# Designing a minibinder against a Bacteroidota N-acetylglutamate synthase

A row of β-strands poses an awkward chemical problem for a helical binder. At this site, exposed leucines and aromatic rings lay among polar and charged side chains, so a partner had to cover the greasy surface while accommodating groups that would otherwise interact with water.

The target was N-acetylglutamate synthase from Bacteroidota, possibly a single domain of it: MTKINLHNKMFTCLSNSTGGLVDAETVFHYRQEENLVWGTYRGGAIKLGTLLARIENNGKLTMNYQHINSDGDFMTGVCASSIETMPDGKYRLHENWQWTVNDFAEGKSVLEEI

The starting design was a 68-residue minibinder: METERDRRQREAFERQPRRIEAALDEWVDDPERRRDILRELAIGMAEGAAANPALEGSRERWLRRVLS

The predicted pose of the binder on its target:
Amino acid sequence: MTKINLHNKMFTCLSNSTGGLVDAETVFHYRQEENLVWGTYRGGAIKLGTLLARIENNGKLTMNYQHINSDGDFMTGVCASSIETMPDGKYRLHENWQWTVNDFAEGKSVLEEI
Amino acid sequence: METERDRRQREAFERQPRRIEAALDEWVDDPERRRDILRELAIGMAEGAAANPALEGSRERWLRRVLS
């Protein structure tokens, strides 16, 4: 199993389901210590977001996230991600997200290391 | 008078710190590390939330508790 290191890596969004607010203008900054992951994101429709996640024993990422949209709305959600290591060593994150507010809508996104 | 939308926003903001704190308690053994991460996340959440007046009271109470 390849050891995952997201510390001080940045990601942008390659694709996202309709209804998701993260897009290619959103930049994520990840930090990691052991299996604990946390970070921030902003850009596009996201004024400021924060995340707290853990890399599970099976290598998947389990995340709580929350952000303020550019229109001022506070949103919260959960996300389960698979981590792909590309041939050049950079990561892609294949995310299954769900809002924990409003209509509890679900979607998928792909983030890629910058 | 608080609208239904504003009430849902306030309740989500009040619930989310508890979820974050519970996750940190479960995932991080070192109390100092839990405090440092919580402060970092709280400052970020509160900074963004300043643009939403419905969250002002909850934001101020949480920051006061976490940063004290």
């Amino acid at each position: 199993m390849t050891k995952i290191n997201l510390h001080n890596k940045m990601f942008t969004c390659l694709s996202n389901s309709t209804g998701g607010l993260v897009d290619a203008e959103t930049v994520f900054h990840y930090r990691q210590e052991e299996n604990l992951v946390w970070g921030t994101y902003r850009g596009g429709a996201i004024k400021l977001g924060t995340l707290l996640a853990r890399i599970e024993n099976n290598g998947k990422l389990t995340m709580n996230y929350q952000h303020i949209n550019s229109d001022g709305d506070f949103m919260t959600g959960v996300c389960a991600s698979s981590i792909e290591t590309m041939p050049d060593g950079k990561y892609r994150l294949h995310e299954n997200w769900q809002w924990t507010v409003n209509d509890f809508a679900e979607g998928k996104s792909v983030l890629e290391e910058i | 008078m608080e609208t239904e939308r504003d009430r849902r926003q306030r309740e989500a903001f009040e619930r989310q710190p508890r979820r974050i704190e519970a996750a940190l308690d479960e995932w991080v053994d070192d109390p100092e590390r839990r405090r440092d991460i919580l402060r970092e996340l709280a400052i970020g959440m509160a900074e963004g939330a300043a643009a939403n007046p419905a969250l002002e009271g909850s934001r101020e109470r949480w920051l006061r508790r976490v940063l004290s």

Nothing was measured in the laboratory; every structure and outcome was computed. Each step made one or more substitutions in the parent sequence, meaning the best design up to that point, and was judged against it. Initially, the binder's first helix ran past target Asp73, Phe74, Gln66 and Leu52, while its second reached from target Glu33 and Trp38 to Ile68.

## Step 1: R5K

Binder Arg5, in the first helix, formed a salt bridge with target Asp73. Changing it to lysine left predicted affinity about the same, and the parent sequence was kept. Lysine made the same bridge, suggesting that either positive side chain could serve.

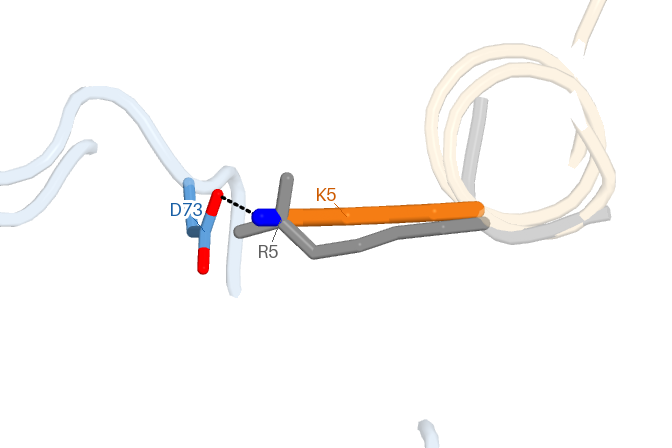
R5K is shown beside target Asp73, with the old side chain in gray, the new one in orange and target residues in blue, as in all the close-ups. The close-ups each come from a single predicted structure, whose polar contacts are dashed; a bond that most other predictions lack is treated as absent in the text.

## Step 2: R19Q+A49V

Binder Arg19 in the first helix rested against target Asn64, and binder Ala49 in the second against target Ile68. The double variant was a far poorer predicted binder. Gln19 had no stable target contact, while Val49 reached both Ile68 and Phe74 of the target. The lost arginine contact or crowding by valine could have been responsible.

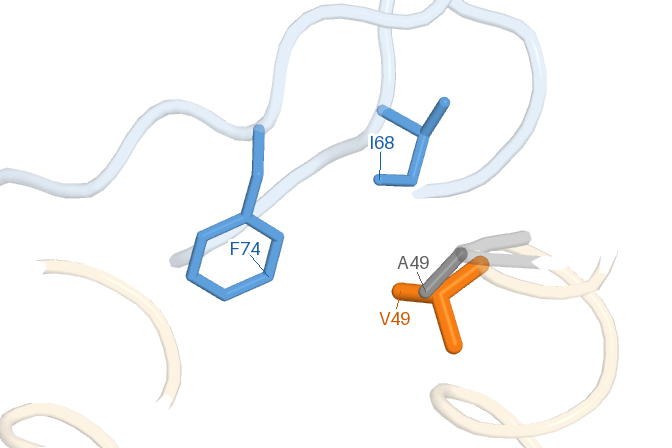
A49V is shown with target Ile68 and Phe74.

## Step 3: D6E

Binder Asp6, in the first helix, had no lasting contact with the target. Lengthening it to glutamate was disfavored by the calculation. Glu6 made no lasting contact either, so the interface offered no explanation.

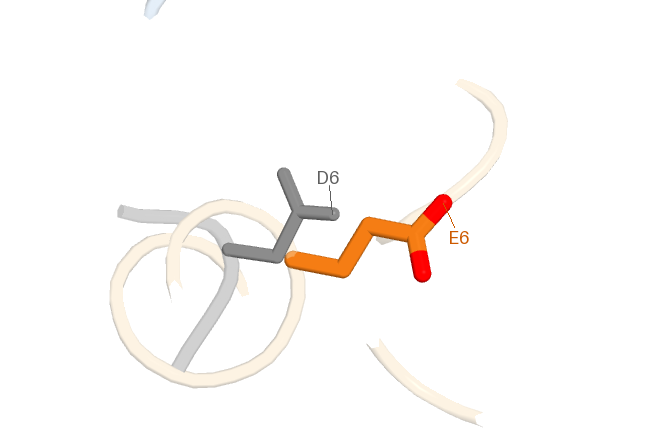
D6E is shown with no target residue near enough to draw.

## Step 4: R5K+Q9L

Alongside the salt bridge from binder Arg5, binder Gln9 lay against target Asp73 and Phe74 and hydrogen-bonded to the Phe74 backbone. These substitutions were expected to reduce affinity sharply, and the complex could not be modelled with confidence. Since R5K alone had been neutral, Q9L was the likely cause: a leucine side chain cannot form hydrogen bonds.

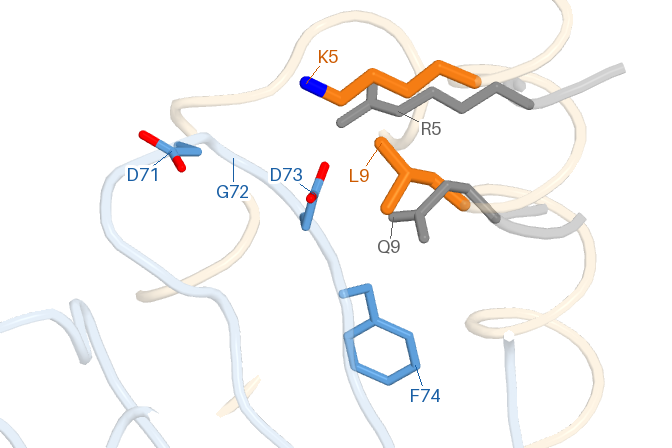
Q9L and R5K are shown with target Asp71, Gly72, Asp73 and Phe74.

## Step 5: A23L

Binder Ala23, in the first helix, only grazed target Leu52 and Asn64. Leucine here was expected to enhance affinity, and the variant became the parent sequence. Leu23 packed against both residues, probably filling space that a methyl group had left open. Binder Ile20 also gained contact with target Leu52, and binder Leu41 with target Trp38, although the salt bridge from binder Glu26 to target Arg54 disappeared.

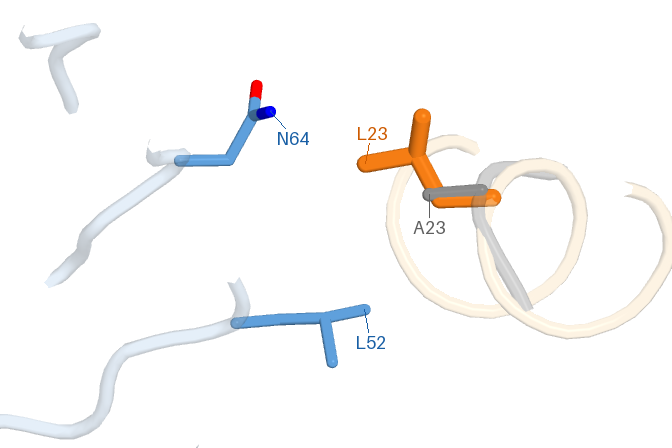
A23L is shown with target Leu52 and Asn64.

## Step 6: R33L+L41I

In the second helix, binder Arg33 formed a salt bridge with target Glu33, and binder Leu41 touched target Trp38 and Leu52. The calculation favored this pair, and both substitutions were carried forward. Leu33 lay against target Glu33 and Trp38, while Ile41 met target Thr50. Binder Met45 shifted away from target Phe74 toward Leu48, Gly49 and His67. Improved nonpolar packing may have outweighed the lost bridge, but neither substitution was tested alone.

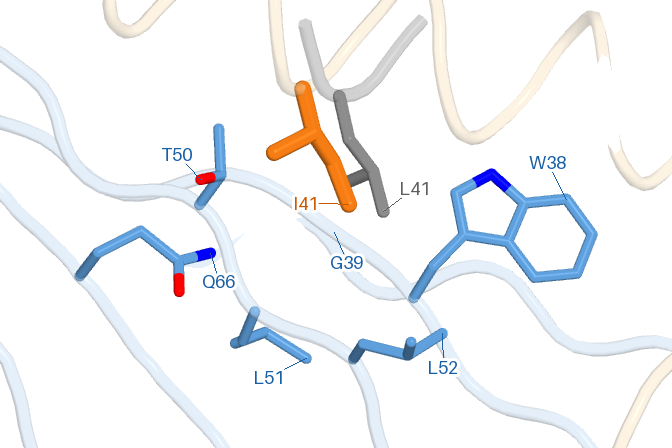
L41I is shown with target residues including Trp38, Thr50 and Leu52.

## Step 7: R5K+I20V

Binder Arg5 still paired with target Asp73, and binder Ile20, in the first helix, sat against target Leu52 and Gln66. The result was a poorer predicted binder. Lys5 preserved the salt bridge, whereas Val20 scarcely reached either of isoleucine's partners, pointing to the shorter side chain as the probable cost.

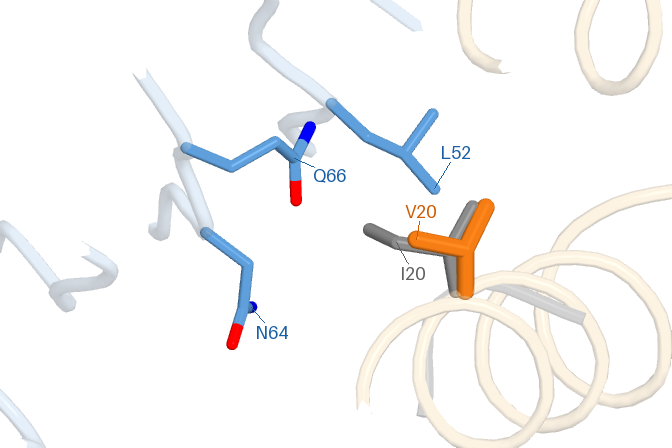
I20V is shown with target Leu52, Asn64 and Gln66.

## Step 8: I20V

Here binder Ile20, with its contacts to target Leu52 and Gln66, was changed alone. This too was expected to reduce affinity. Valine again made only glancing contact, so removing one methylene group was sufficient for a loss, presumably by loosening the packing.

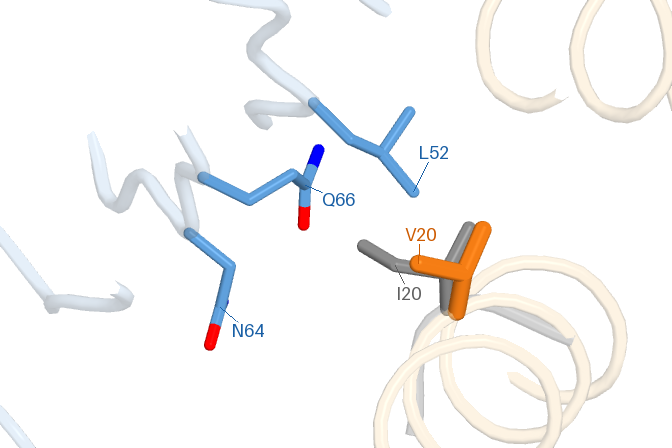
The single substitution I20V is shown beside target Leu52, Asn64 and Gln66.

## Step 9: M45F

Binder Met45, in the second helix, lay along target Leu48, Gly49, Thr50, Gln66 and His67. Phenylalanine was strongly disfavored by the calculation. The ring gave up target Leu48 and Gly49 and reached Ile68 and Phe74 instead. Flexible methionine may have followed this surface in a way that a rigid ring could not.

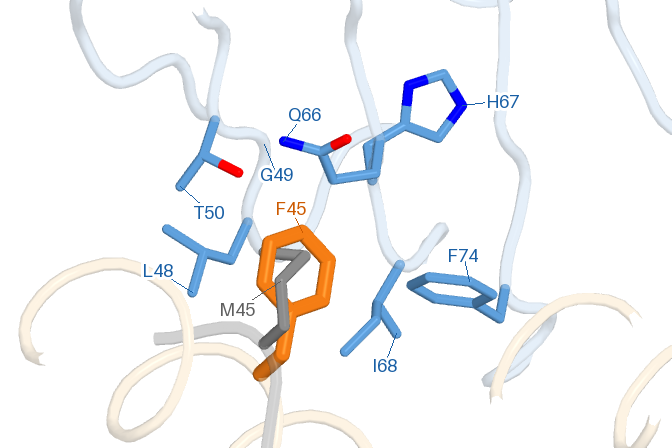
M45F is shown with target residues including Leu48, Gln66, Ile68 and Phe74.

## Step 10: I37L+M45F

The same change at binder Met45 was combined with one at binder Ile37, which touched target Leu36 and Trp38 from the second helix. Predicted affinity fell steeply. Leu37 retained only target Trp38, Phe45 met only target Gln66 and Phe74, and binder Leu33 and Ile41 lost their contacts. M45F had produced a large loss by itself, leaving the share of I37L unclear.

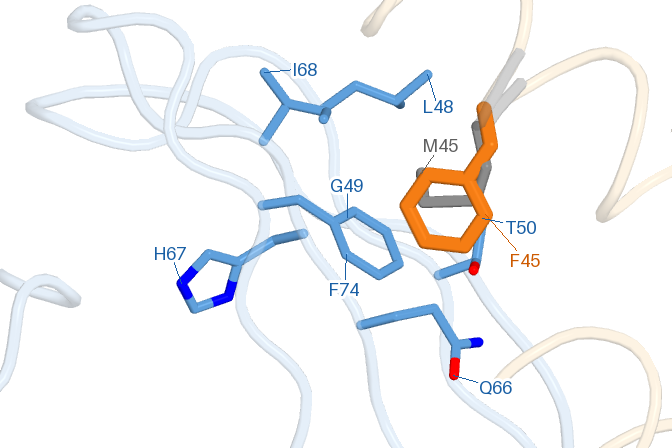
M45F is shown in the double variant with target residues including Thr50, Gln66 and Phe74.

## Step 11: R8I+Q16N

In the first helix, binder Arg8 brushed target Asn102, while binder Gln16 hydrogen-bonded to target Gln66 and packed against Gln66, Phe74 and Thr76. This variant was a much poorer predicted binder. Ile8 still only brushed Asn102. Asn16 kept the hydrogen bond but packed against Phe74 alone, suggesting that glutamine's length mattered, though R8I could also have contributed.

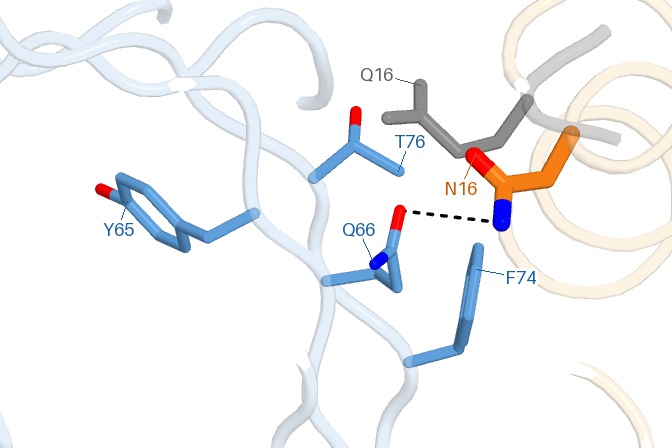
Q16N is shown with target Tyr65, Gln66, Phe74 and Thr76.

## Step 12: R5L+G44L

Leucines replaced binder Arg5, the partner of target Asp73, and binder Gly44, which just reached target Leu48 from the second helix. The calculation showed no clear preference, so the parent sequence stayed. Leu5 lost the salt bridge, while Leu44 spread across target Leu48, Thr50, Gln66, His67 and Phe74. Binder Ile41 and Met45 gave up contacts in that same area, so gains and losses may have cancelled.

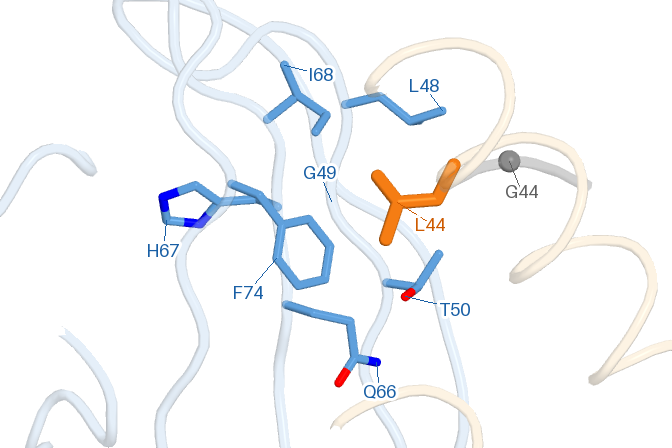
G44L is shown with target residues including Leu48, Thr50, Gln66, His67 and Phe74.

## Step 13: R5N+R19N

Binder Arg5 bridged to target Asp73, and binder Arg19 now hydrogen-bonded to target Asn64. Replacing both with asparagine was expected to reduce affinity. Asn5 hardly reached target Asp73 or Asn102, and Asn19 had no persistent partner. The short, neutral amides apparently could not replace the long, charged side chains, but their effects were not separated.

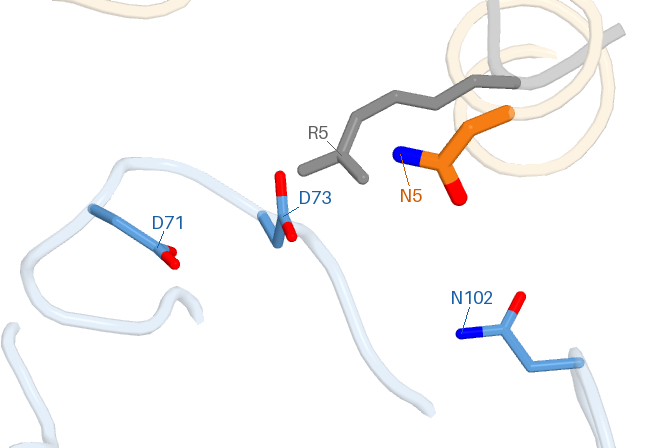
R5N is shown with target Asp71, Asp73 and Asn102.

## Step 14: I37L

Binder Ile37, against target Leu36 and Trp38, was now changed by itself. The leucine variant was a poorer predicted binder. It again lost target Leu36, and nearby binder Leu33 came away from target Glu33 and Trp38. Because leucine and isoleucine are isomers, the likely issue was shape: isoleucine branches at the β-carbon, closer to the backbone.

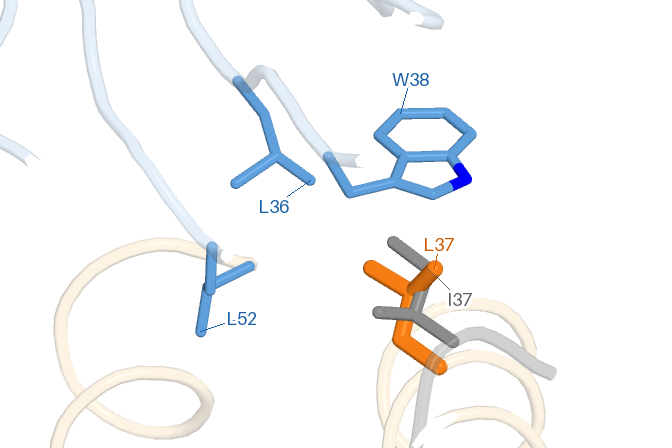
I37L is shown with target Leu36, Trp38 and Leu52.

## Step 15: Q9H+F13M

Binder Gln9 and Phe13 both packed against target Phe74, with Gln9 also touching Asp73 and bonding to the Phe74 backbone. The calculation disfavored this pair. His9 kept the hydrogen bond but lost the packing, while Met13 still touched Phe74. Either histidine's different shape or the loss of the aromatic ring at position 13 may have worsened the fit.

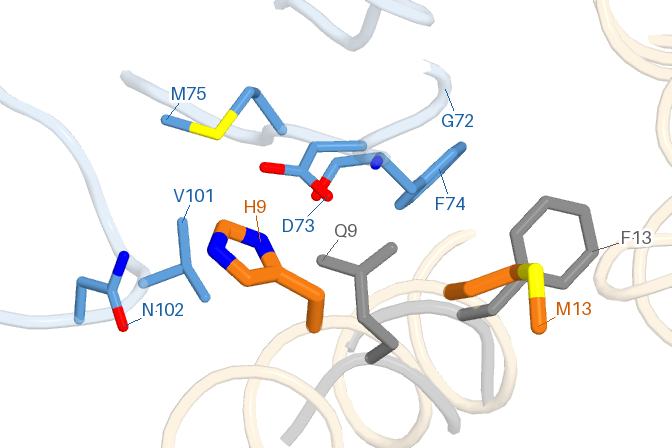
Q9H and F13M are shown with target residues including Asp73, Phe74 and Met75.

## Step 16: R5M+E40D

Two salt bridges were involved: binder Arg5 to target Asp73, and binder Glu40, in the second helix, to target Arg31. Together the substitutions were expected to reduce affinity. Met5 had no stable target contact, whereas Asp40 kept its bridge. The missing charge pair was a possible cause, but step 12 had tolerated that loss, so the shorter acid could not be excused.

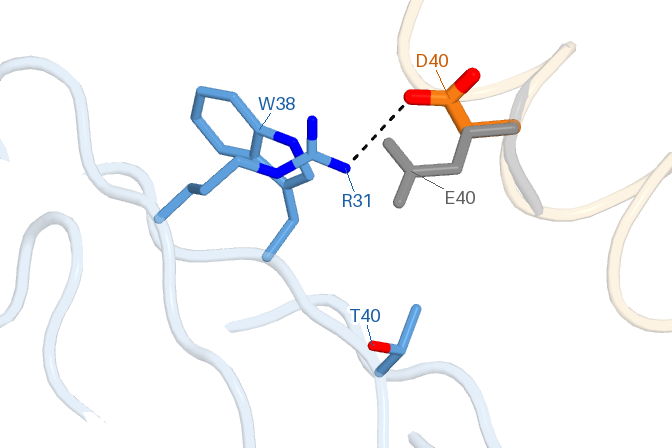
E40D is shown with target Arg31, Trp38 and Thr40.

## Step 17: Q9E+R15F

Binder Gln9 hydrogen-bonded to the backbone of target Phe74, and binder Arg15, also in the first helix, to that of target Thr100. The variant was a far poorer predicted binder, and both bonds vanished. Phe15 found no steady partner, and Glu9 placed a negative charge beside target Asp73. Repulsion plausibly added to the cost of the lost bonds.

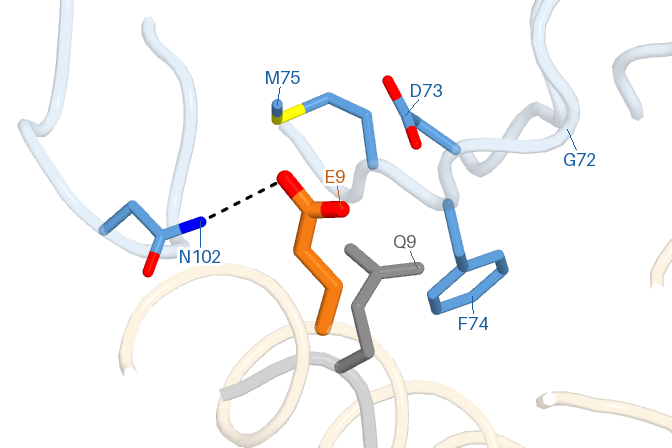
Q9E is shown with target residues including Asp73, Phe74 and Asn102.

## Step 18: P17A+I37V

Binder Pro17, within the first helix, had no regular target contact, while binder Ile37 touched target Leu36 and Trp38. This pair was expected to enhance affinity and became the parent sequence. Ala17 remained off the interface, and Val37 kept both partners. Binder Leu24 gained target Leu36, Ile41 moved from target Thr50 to Leu52, and Met45 regained target Phe74. Removing proline may have regularized the helix, and valine preserved the β-branch that leucine had lacked, but neither could be credited alone.

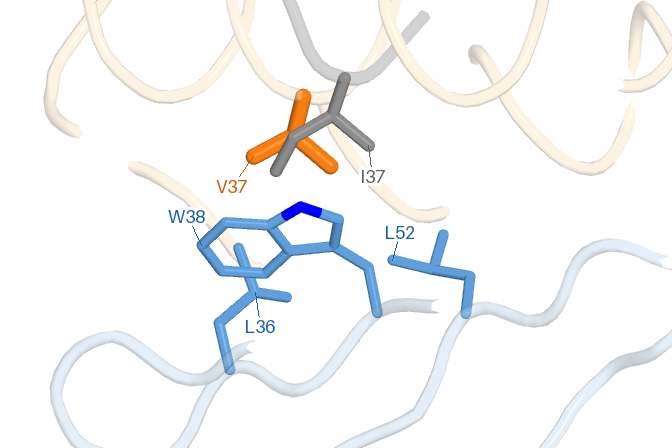
I37V is shown with target Leu36, Trp38 and Leu52.

## Step 19: G48L

Binder Gly48, in the second helix, made only faint contact with target Leu48 and Ile68. With leucine there, predicted affinity was essentially unchanged, and the substitution was not kept. The new side chain covered a broad patch, including target Leu48, Thr50, Gln66, Ile68 and Phe74. However, binder Ala12 lost target Phe74, and binder Gln16 and Ile20 lost packing against target Gln66, so new contacts seemed to displace old ones.

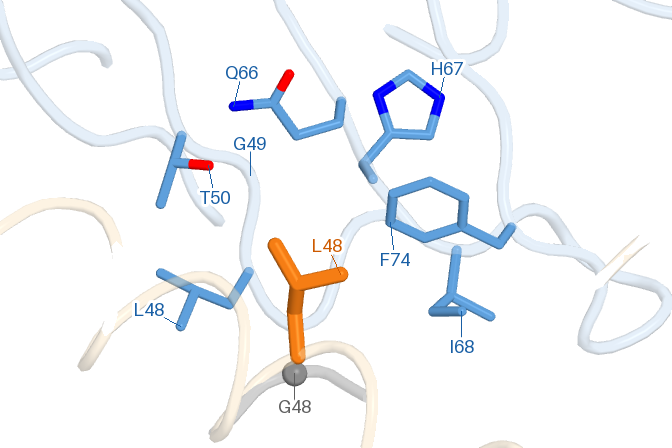
G48L is shown with target residues including Leu48, Thr50, Gln66, Ile68 and Phe74.

## The final design

The best design came from step 18 and carried P17A+A23L+R33L+I37V+L41I. It was a far better predicted binder than the start, with a confidently modelled interface.

Its sequence was: METERDRRQREAFERQARRIEALLDEWVDDPELRRDVLREIAIGMAEGAAANPALEGSRERWLRRVLS

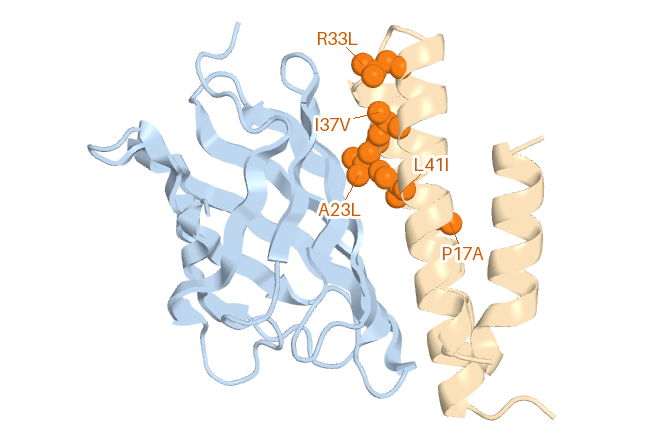
The final complex is shown with the target in pale blue, the binder in pale orange and the side chains that differ from the start as orange spheres.

## What this target wanted from a binder

The predictions favored close nonpolar packing over target Leu52, Leu36 and Trp38. Isoleucine was preferred to valine at binder position 20, and leucine to alanine at 23, with binder Leu24, Trp27 and Val28 completing the cover. Position 37 suited a β-branched side chain. Binder Leu33 and Ile41 were favored as a pair, as were Ala17 and Val37.

Around target Phe74 and Gln66, the predictions favored keeping glutamine at binder positions 9 and 16, where it combined hydrogen bonding with packing, and phenylalanine at 13, although these were changed only in pairs. Position 45 suited flexible methionine. At the edges, binder Arg19 and Glu40 met target Asn64 and Arg31, and no variant replacing them was favored. Position 5 accepted arginine or lysine opposite target Asp73, though that bridge was not shown to be essential.

The predictions argued against phenylalanine at binder position 45, leucine at 37, valine at 20 and glutamate at 6, and less directly against leucine or an acid at 9. Large side chains at 44 or 48 added contacts without a predicted gain, suggesting that extra bulk helped only where it left the neighboring packing intact.